Target, a gammaproteobacterial serine acetyltransferase (possibly a single domain of it): MSKFNFVSDYNAYVTFYKYKSPLPIFQVFMTPGFLLLILYRFYSSIYCLGGIFRFLGRLLWLLTYFLFGCDINPRCKIYGTLIMPHPVGIVLGEGVVLDGCNVIYQNVTLGVNRGHYPHLKNVTVYTSAVVCGDVKLEDEIIPALSKILKNK

Starting binder, a 122-residue nanobody: QVQLQESGGGLVQAGGSLRLSCAVSGSTFSIARVGWYRQAPGKQREFVASINEYGFINYRDSVKGRFTISRDNAKNTVYLQMNSLKPEDTAVYYCNAKAIESRTYTVLYDYWGQGTQVTVSS

Modelled complex:
Amino acid sequence: MSKFNFVSDYNAYVTFYKYKSPLPIFQVFMTPGFLLLILYRFYSSIYCLGGIFRFLGRLLWLLTYFLFGCDINPRCKIYGTLIMPHPVGIVLGEGVVLDGCNVIYQNVTLGVNRGHYPHLKNVTVYTSAVVCGDVKLEDEIIPALSKILKNK
Amino acid sequence: QVQLQESGGGLVQAGGSLRLSCAVSGSTFSIARVGWYRQAPGKQREFVASINEYGFINYRDSVKGRFTISRDNAKNTVYLQMNSLKPEDTAVYYCNAKAIESRTYTVLYDYWGQGTQVTVSS
């Protein structure tokens, strides 16, 4: 289960958007990417409890999909924080691991290939890039429209 | 075309401090990330610290708490403040910049400086 760290998520969004007010809490809570991240952490936690909570988690996942047009699998593991400047059309598959602070733009897909999943640490992924399979990246920038496909 | 000029290297006694500078010129691109790397004789080049355009910072574990990376956007310069220097920090320090084409974000350019020597005597 991903660790829920509200302060780290909050501070990352303040840093990314360079909010300049003395107390930017209102600005962060009006930031769609932050709202999606917090909702993911909530429904992922519920889903991973199992039993009847899996059903509740799945309903919240469905609601989140309708609200944002993003599919972040409850079994995606976001250990650090995730900045989504335009939380639209993002697909993060089951088993994907995000560590450190990652930035993921609109229409990005991080997908599975034959049971293998991407692991990204401190990576920025620009618009419509596709990363599938056993791809391990650290401290990298993935240009828009890139296709990184690994069979194994 | 982007050019990187490192400065601030030199000889210092253990426990001392140095501040490296990486001045970035040739201003036609958005600089997405500036990183410091180092290479000691007989060893592979290793990551030290980075700062991206959004202000997110990463450090190599062995320098956390001793080194601080920062950026002055007005001067297009990235600094690496190195405190509590140890003899194992002795290396040539390289500045690396990754620039992304800012209209489409589809092309990534990679630039390296020539390096600056840091020597820490015991």

Residues are numbered sequentially along each chain, not by an antibody convention. The site on the target includes a largely nonpolar patch, formed by helical Ala12, Thr15 and Phe16 and strand residues Ile83 and Cys101, along with Asn122, Tyr126 and the stretch from Asp139 to Leu145. The nanobody meets the patch with CDR2 and the stretch mainly with CDR1 and CDR3. None of these binders was made or assayed, so all structures and outcomes are computed. Each variant is built on and compared with the template, the best design so far. Replacements always refer to the binder.

The first variant is Asn58→Lys + Thr106→Trp. In CDR2, Asn58 hydrogen-bonds to and rests against target Asn122, while Thr106 in CDR3 contacts target Ala144 and Leu145. The pair is predicted to destabilize the complex severely and is dropped. No reliable binding mode emerges. Both new side chains are larger and may crowd the interface, but their effects cannot be separated.

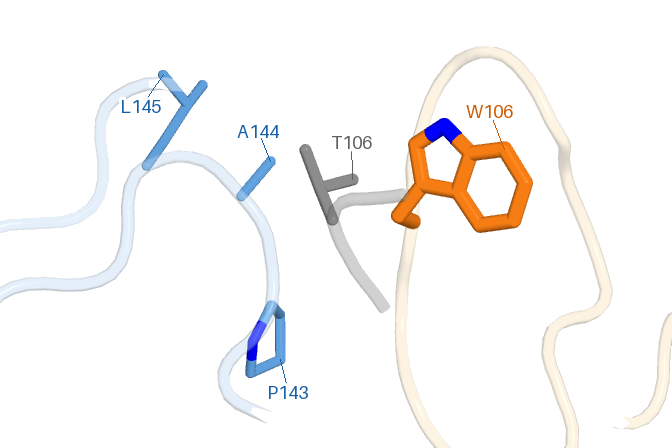
Thr106→Trp laid onto the template's pose near target Pro143, Ala144 and Leu145, with the old side chain gray, the new one orange and target residues blue. The close-ups each come from a single predicted structure, whose polar contacts are dashed; the text goes by what most predictions agree on, which may be fewer bonds.

Tyr105→His + Thr106→Ala alters neighboring CDR3 positions. Binder Tyr105 lies against target Tyr126 and forms a backbone-to-backbone hydrogen bond with target Ala144, beside the Thr106 contact. Predicted binding is essentially unchanged, and the template stays. His105 preserves both interactions, whereas Ala106 only grazes target Pro143 and Ala144. Elsewhere, binder Leu108 gains target Pro143 and binder Phe56 loses target Ala12. The threonine's packing appears dispensable in this setting.

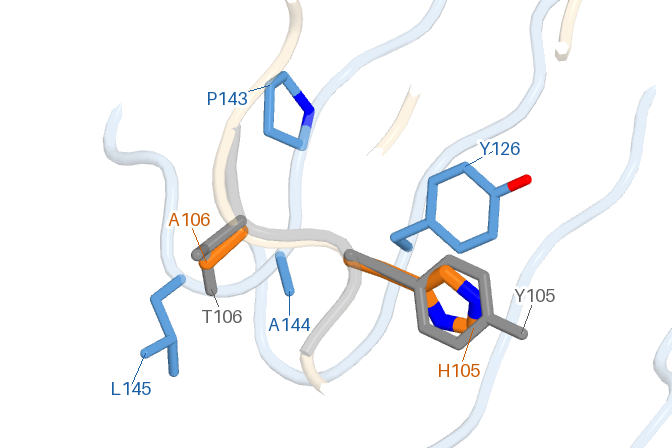
Tyr105→His + Thr106→Ala, with target Tyr126, Pro143, Ala144 and Leu145.

Tyr54→Phe removes the hydroxyl from a CDR2 ring that contacts target Phe16 and hydrogen-bonds to the target's own Tyr105. This replacement is predicted to boost binding, and the variant becomes the template. Phe54 keeps Phe16 and adds target Val103, although binder Ile100 loses its contact with target Pro143. The likely explanation is that these greasy surroundings suit a nonpolar ring, and that the hydrogen bond did not repay the cost of stripping water from the hydroxyl.

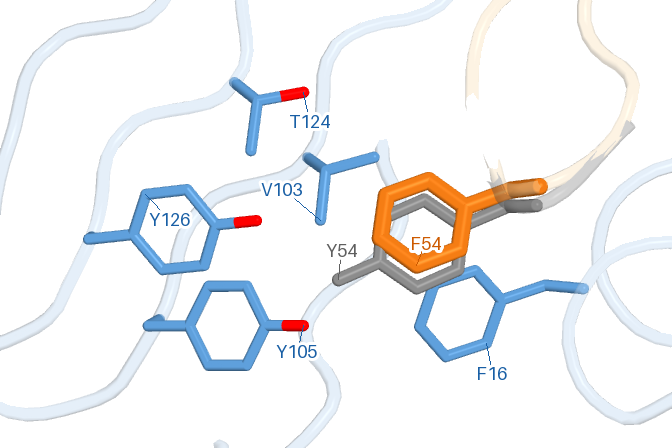
Tyr54→Phe, with target Phe16, Val103, Tyr105, Thr124 and Tyr126.

In Arg33→Leu + Ile100→Leu, the outgoing CDR1 arginine lies against target Asp139, forms a salt bridge with it and hydrogen-bonds to its backbone. Ile100 in CDR3 touches target Tyr126. The combination is computed to be favorable, and both leucines enter the template. Leu33 contacts target Asp139, Glu140 and Ile141, and Leu100 spans target Tyr126, Ile141 and Pro143. Binder Ala32 also reaches Ile141, while binder Asn58 gains a hydrogen bond to Asp139. Broader nonpolar packing plausibly outweighs the lost salt bridge, though neither leucine can be credited alone.

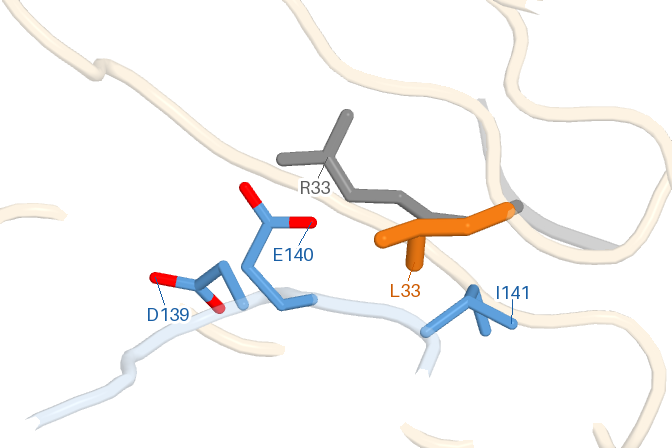
Arg33→Leu, with target Asp139, Glu140 and Ile141.

Glu53→Arg + Thr106→Gly reverses the charge of a CDR2 residue hydrogen-bonded to target Tyr126 and removes the side chain lying on target Ala144 and Leu145. A large loss of binding is predicted, so the template is retained. The variant cannot be placed on the target with confidence. Arginine cannot accept a hydrogen bond as glutamate does, and glycine may loosen CDR3. Either could be responsible.

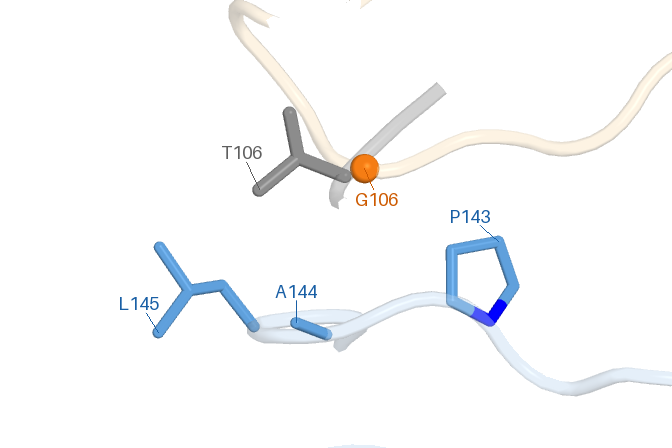
Thr106→Gly laid onto the template's pose, near target Pro143, Ala144 and Leu145.

Glu53→Pro + Phe54→Tyr again replaces the partner of target Tyr126, and returns a hydroxyl to the ring touching target Phe16 and Val103. The pair is computed to be strongly unfavorable and is discarded. No dependable pose is found. Because the starting design accommodates Tyr54, suspicion falls more on the proline, which removes a hydrogen bond and constrains the CDR2 backbone, but it is not tested alone.

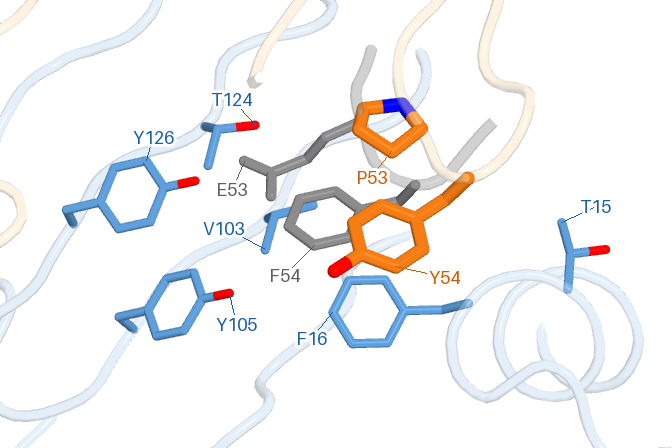
Phe54→Tyr + Glu53→Pro, with target Thr15, Phe16, Val103, Tyr105, Thr124 and Tyr126.

Phe54→His + Asn58→Ser changes the same ring together with the asparagine that now hydrogen-bonds to target Asn122 and Asp139. These replacements are predicted to diminish binding and are not kept. His54 retains target Phe16 but not Val103, and binder Glu53 loses its bond to target Tyr126. Ser58 maintains the hydrogen bonds, though not the packing against Asn122. The smaller, more polar ring is a plausible source of the loss.

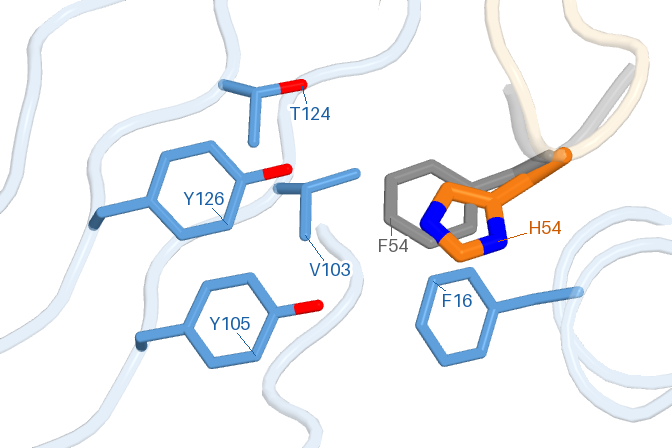
Phe54→His, with target Phe16, Val103, Tyr105, Thr124 and Tyr126.

Glu101→Asp + Leu108→Lys lies within CDR3. Glu101 has no persistent contact with the target, whereas Leu108 rests on target Ile141 and Pro143. The variant is predicted to stabilize the complex and becomes the template. Lys108 preserves that packing and adds a salt bridge to target Glu140, while Asp101 remains out of contact. Binder Lys98 now also lies against Glu140, and binder Leu33 loses target Ile141. Lysine seems well suited here, offering a hydrocarbon stem to the nonpolar residues and a positive tip to the acid, although an indirect contribution from Asp101 cannot be excluded.

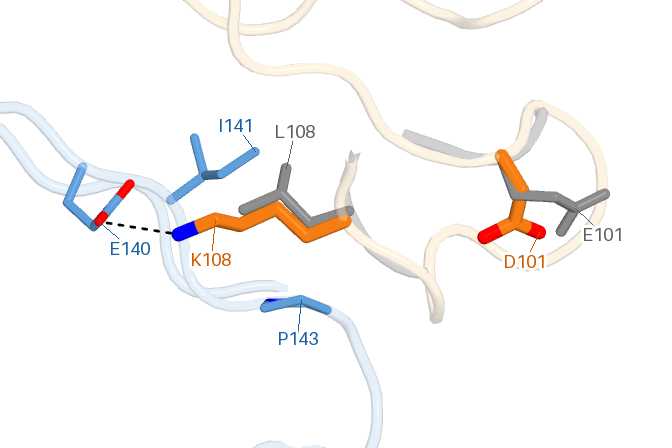
Leu108→Lys + Glu101→Asp, with target Glu140, Ile141 and Pro143.

Asn58→Ser + Val107→Gly shortens the partner of target Asn122 and Asp139 and removes a CDR3 side chain that only brushes target Pro143. The computed effect is neutral, leaving the template in place. Ser58 again keeps the hydrogen bonds, Gly107 stays at the margin of Pro143, and binder Lys98 forms a salt bridge with target Glu140. Hydrogen bonding thus seems to matter more than bulk at position 58.

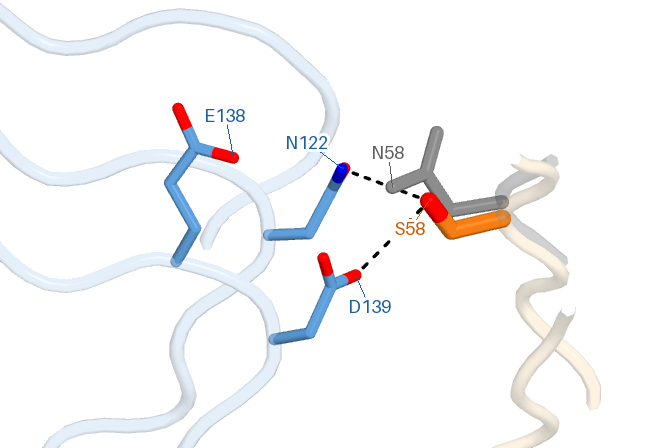
Asn58→Ser, with target Asn122, Glu138 and Asp139.

Ser102→Pro affects a CDR3 residue with no steady target contact. It is predicted neither to boost nor to diminish binding, and is not adopted. The proline also stays clear of the target, and the loop apparently tolerates its rigidity.

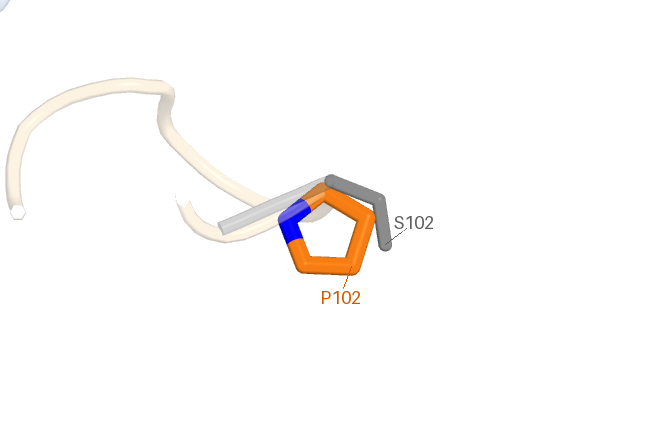
Ser102→Pro, with no target residue close enough to be drawn.

Phe56→Ile + Thr106→Ile places isoleucine in both CDR2 and CDR3. Phe56 covers target Ala12, Thr15, Phe16, Ile83 and Cys101, and Thr106 touches target Ala144 and Leu145. The prediction is a greatly destabilized complex, and the template stands. No trustworthy pose remains to inspect. A branched aliphatic side chain may be unable to fill the patch as a flat ring does, though Ile106 could share the blame.

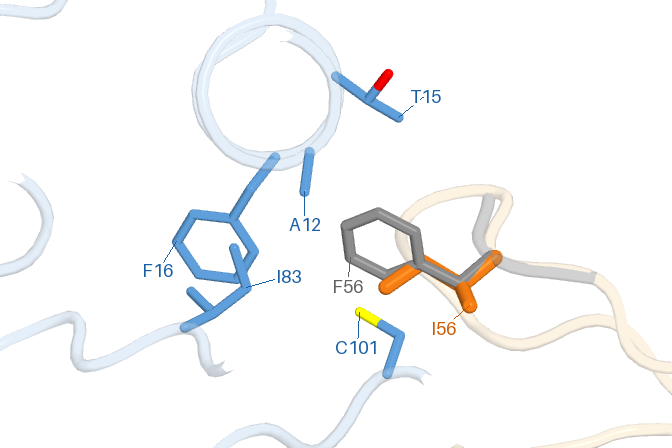
Phe56→Ile laid onto the template's pose, with target Ala12, Thr15, Phe16, Ile83 and Cys101.

Lys98→Val + Lys108→Asp replaces both CDR3 lysines near target Glu140. Lys98 lies against Glu140 and Ile141, while Lys108 forms the salt bridge and contacts target Ile141 and Pro143. Binding is predicted to diminish sharply, and the variant is set aside. Its placement on the target is uncertain. Removing the positive charges and introducing a carboxylate beside Glu140 probably turns attraction into repulsion, and the shorter side chains would also offer less packing.

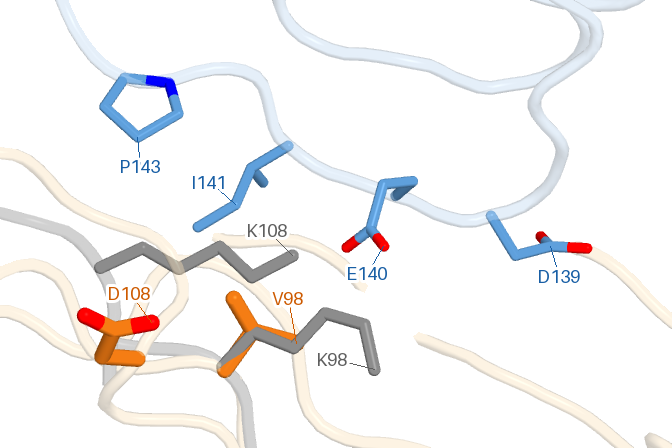
Lys108→Asp + Lys98→Val laid onto the template's pose, with target Asp139, Glu140, Ile141 and Pro143.

Arg103→Glu also reverses a CDR3 charge, at a position making no lasting contact with the target. Computed binding stays about the same, so the template is unchanged. Glu103 likewise finds no partner, suggesting that charge matters mainly where a side chain reaches the target.

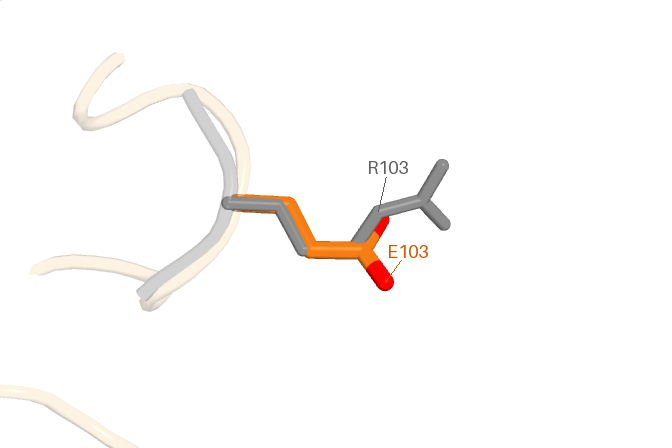
Arg103→Glu, with no target residue near enough to be shown.

Lys98→Arg + Lys108→His returns to the lysines that engage target Glu140 and Ile141, the latter also touching Pro143. This combination is computed to be unfavorable and is not carried forward. Arg98 forms a salt bridge with Glu140 and keeps Ile141. His108 retains Ile141 and Pro143 but makes no salt bridge, and binder Leu33 loses target Asp139. A bridge from position 98 may not substitute for one from 108, where histidine is shorter and mostly uncharged, but the two replacements are not resolved.

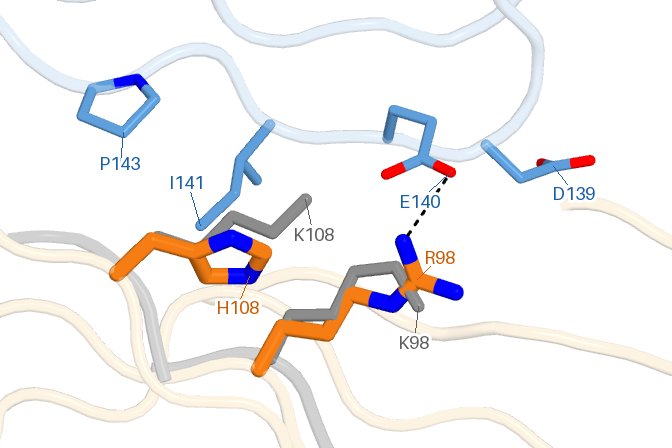
Lys98→Arg + Lys108→His, with target Asp139, Glu140, Ile141 and Pro143.

Phe54→His, on its own, changes the ring that contacts target Phe16 and Val103. It is predicted to destabilize the complex substantially, and Phe54 stays. Histidine once more keeps Phe16 and loses Val103. This isolates a cost at position 54 and supports a preference for a nonpolar ring. The contacts do not explain why the loss exceeds that seen alongside Ser58 on an earlier template.

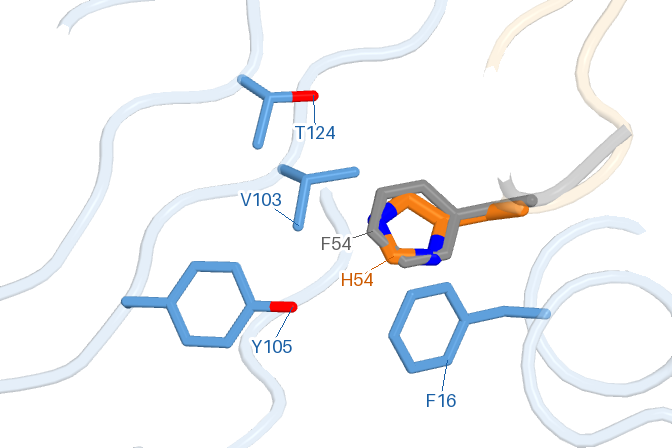
Phe54→His, with target Phe16, Val103, Tyr105 and Thr124.

Asn58→Leu + Thr106→Tyr replaces the hydrogen-bond partner of target Asn122 and Asp139 and enlarges the residue on target Ala144 and Leu145. The variant is computed to be highly unfavorable and is rejected. Leu58 still touches Asn122 but cannot make the hydrogen bonds, although binder framework residue Tyr37 gains one to Asp139. Tyr106 keeps the threonine's contacts. Lost polar pairing at position 58 is the most visible explanation, but the tyrosine's bulk may contribute.

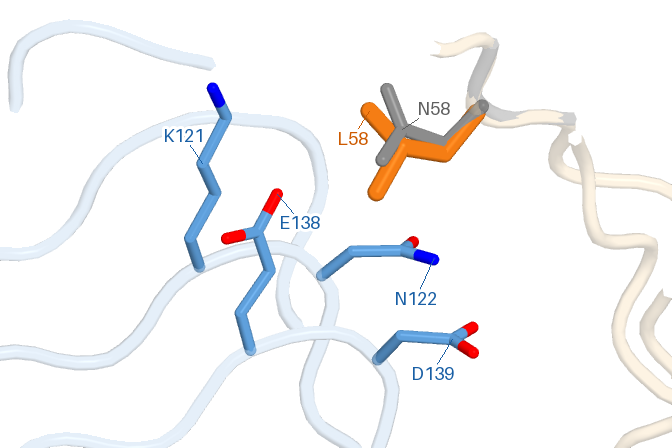
Asn58→Leu, with target Lys121, Asn122, Glu138 and Asp139.

Phe56→Gln + Tyr105→His alters the ring covering the nonpolar patch and the binder tyrosine that contacts target Tyr126 and the Ala144 backbone. The pair is predicted to diminish binding, and the template is kept. Gln56 only skims target Ile83, Cys101 and Val103, and His105 holds the backbone bond but loses Tyr126. Binder Ser50 loses a hydrogen bond to target Asp139, while binder Lys98 gains a salt bridge to target Glu140. Since His105 was tolerated in an earlier variant, poor coverage of the patch is the likelier cause.

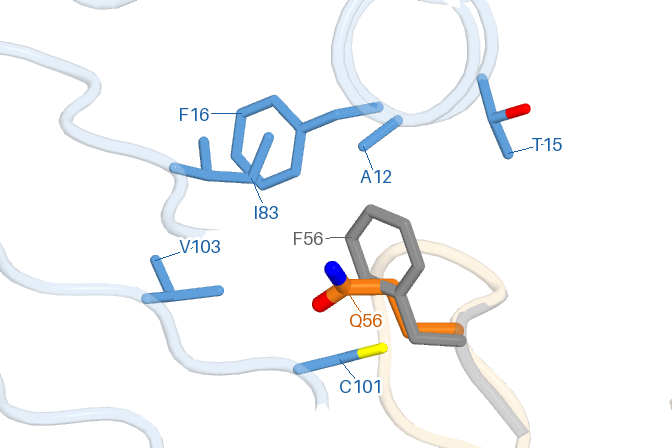
Phe56→Gln, with target Ala12, Thr15, Phe16, Ile83, Cys101 and Val103.

The best design overall carries Arg33→Leu + Tyr54→Phe + Ile100→Leu + Glu101→Asp + Leu108→Lys. Its interface is modelled with confidence, and it is predicted to bind far better than the starting nanobody.

Its sequence is: QVQLQESGGGLVQAGGSLRLSCAVSGSTFSIALVGWYRQAPGKQREFVASINEFGFINYRDSVKGRFTISRDNAKNTVYLQMNSLKPEDTAVYYCNAKALDSRTYTVKYDYWGQGTQVTVSS

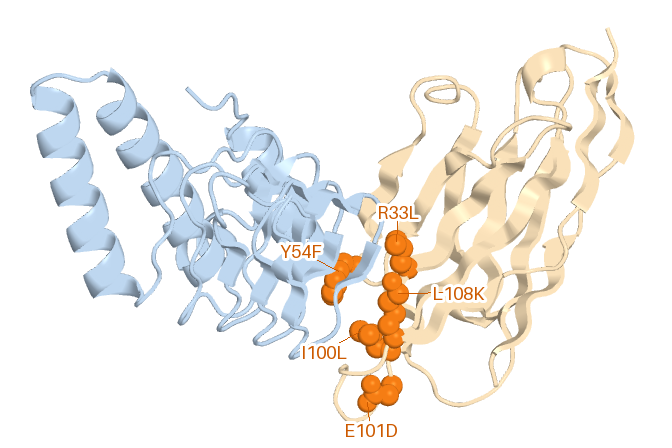
The whole final complex, with the target pale blue, the binder pale orange and side chains that differ from the start as orange spheres.

On this target, the predictions favor nonpolar aromatic rings in CDR2, with Phe54 against target Phe16 and Val103 and Phe56 across the adjoining patch. Position 54 has the firmest evidence, since single replacements rank phenylalanine above both tyrosine and histidine. The remaining interface preferences are inferred from paired replacements. They point to a small hydrogen-bonding residue, asparagine or serine, at 58 facing target Asn122 and Asp139, and to keeping Glu53 for target Tyr126. Along the target stretch from Asp139 to Pro143, they favor leucines at binder positions 33 and 100 and lysines at 98 and 108, combining nonpolar packing with positive charge beside Glu140.

Binder position 105 contributes a backbone hydrogen bond with either tyrosine or histidine, 106 accepts threonine or alanine, and 102, 103 and 107 appear permissive. The predictions argue against polar side chains at 54, loss of the ring at 56, leucine or lysine at 58, and an acid at 108. Arginine or proline at 53, and glycine or large residues at 106, also warrant caution, although each appears only alongside another suspect replacement.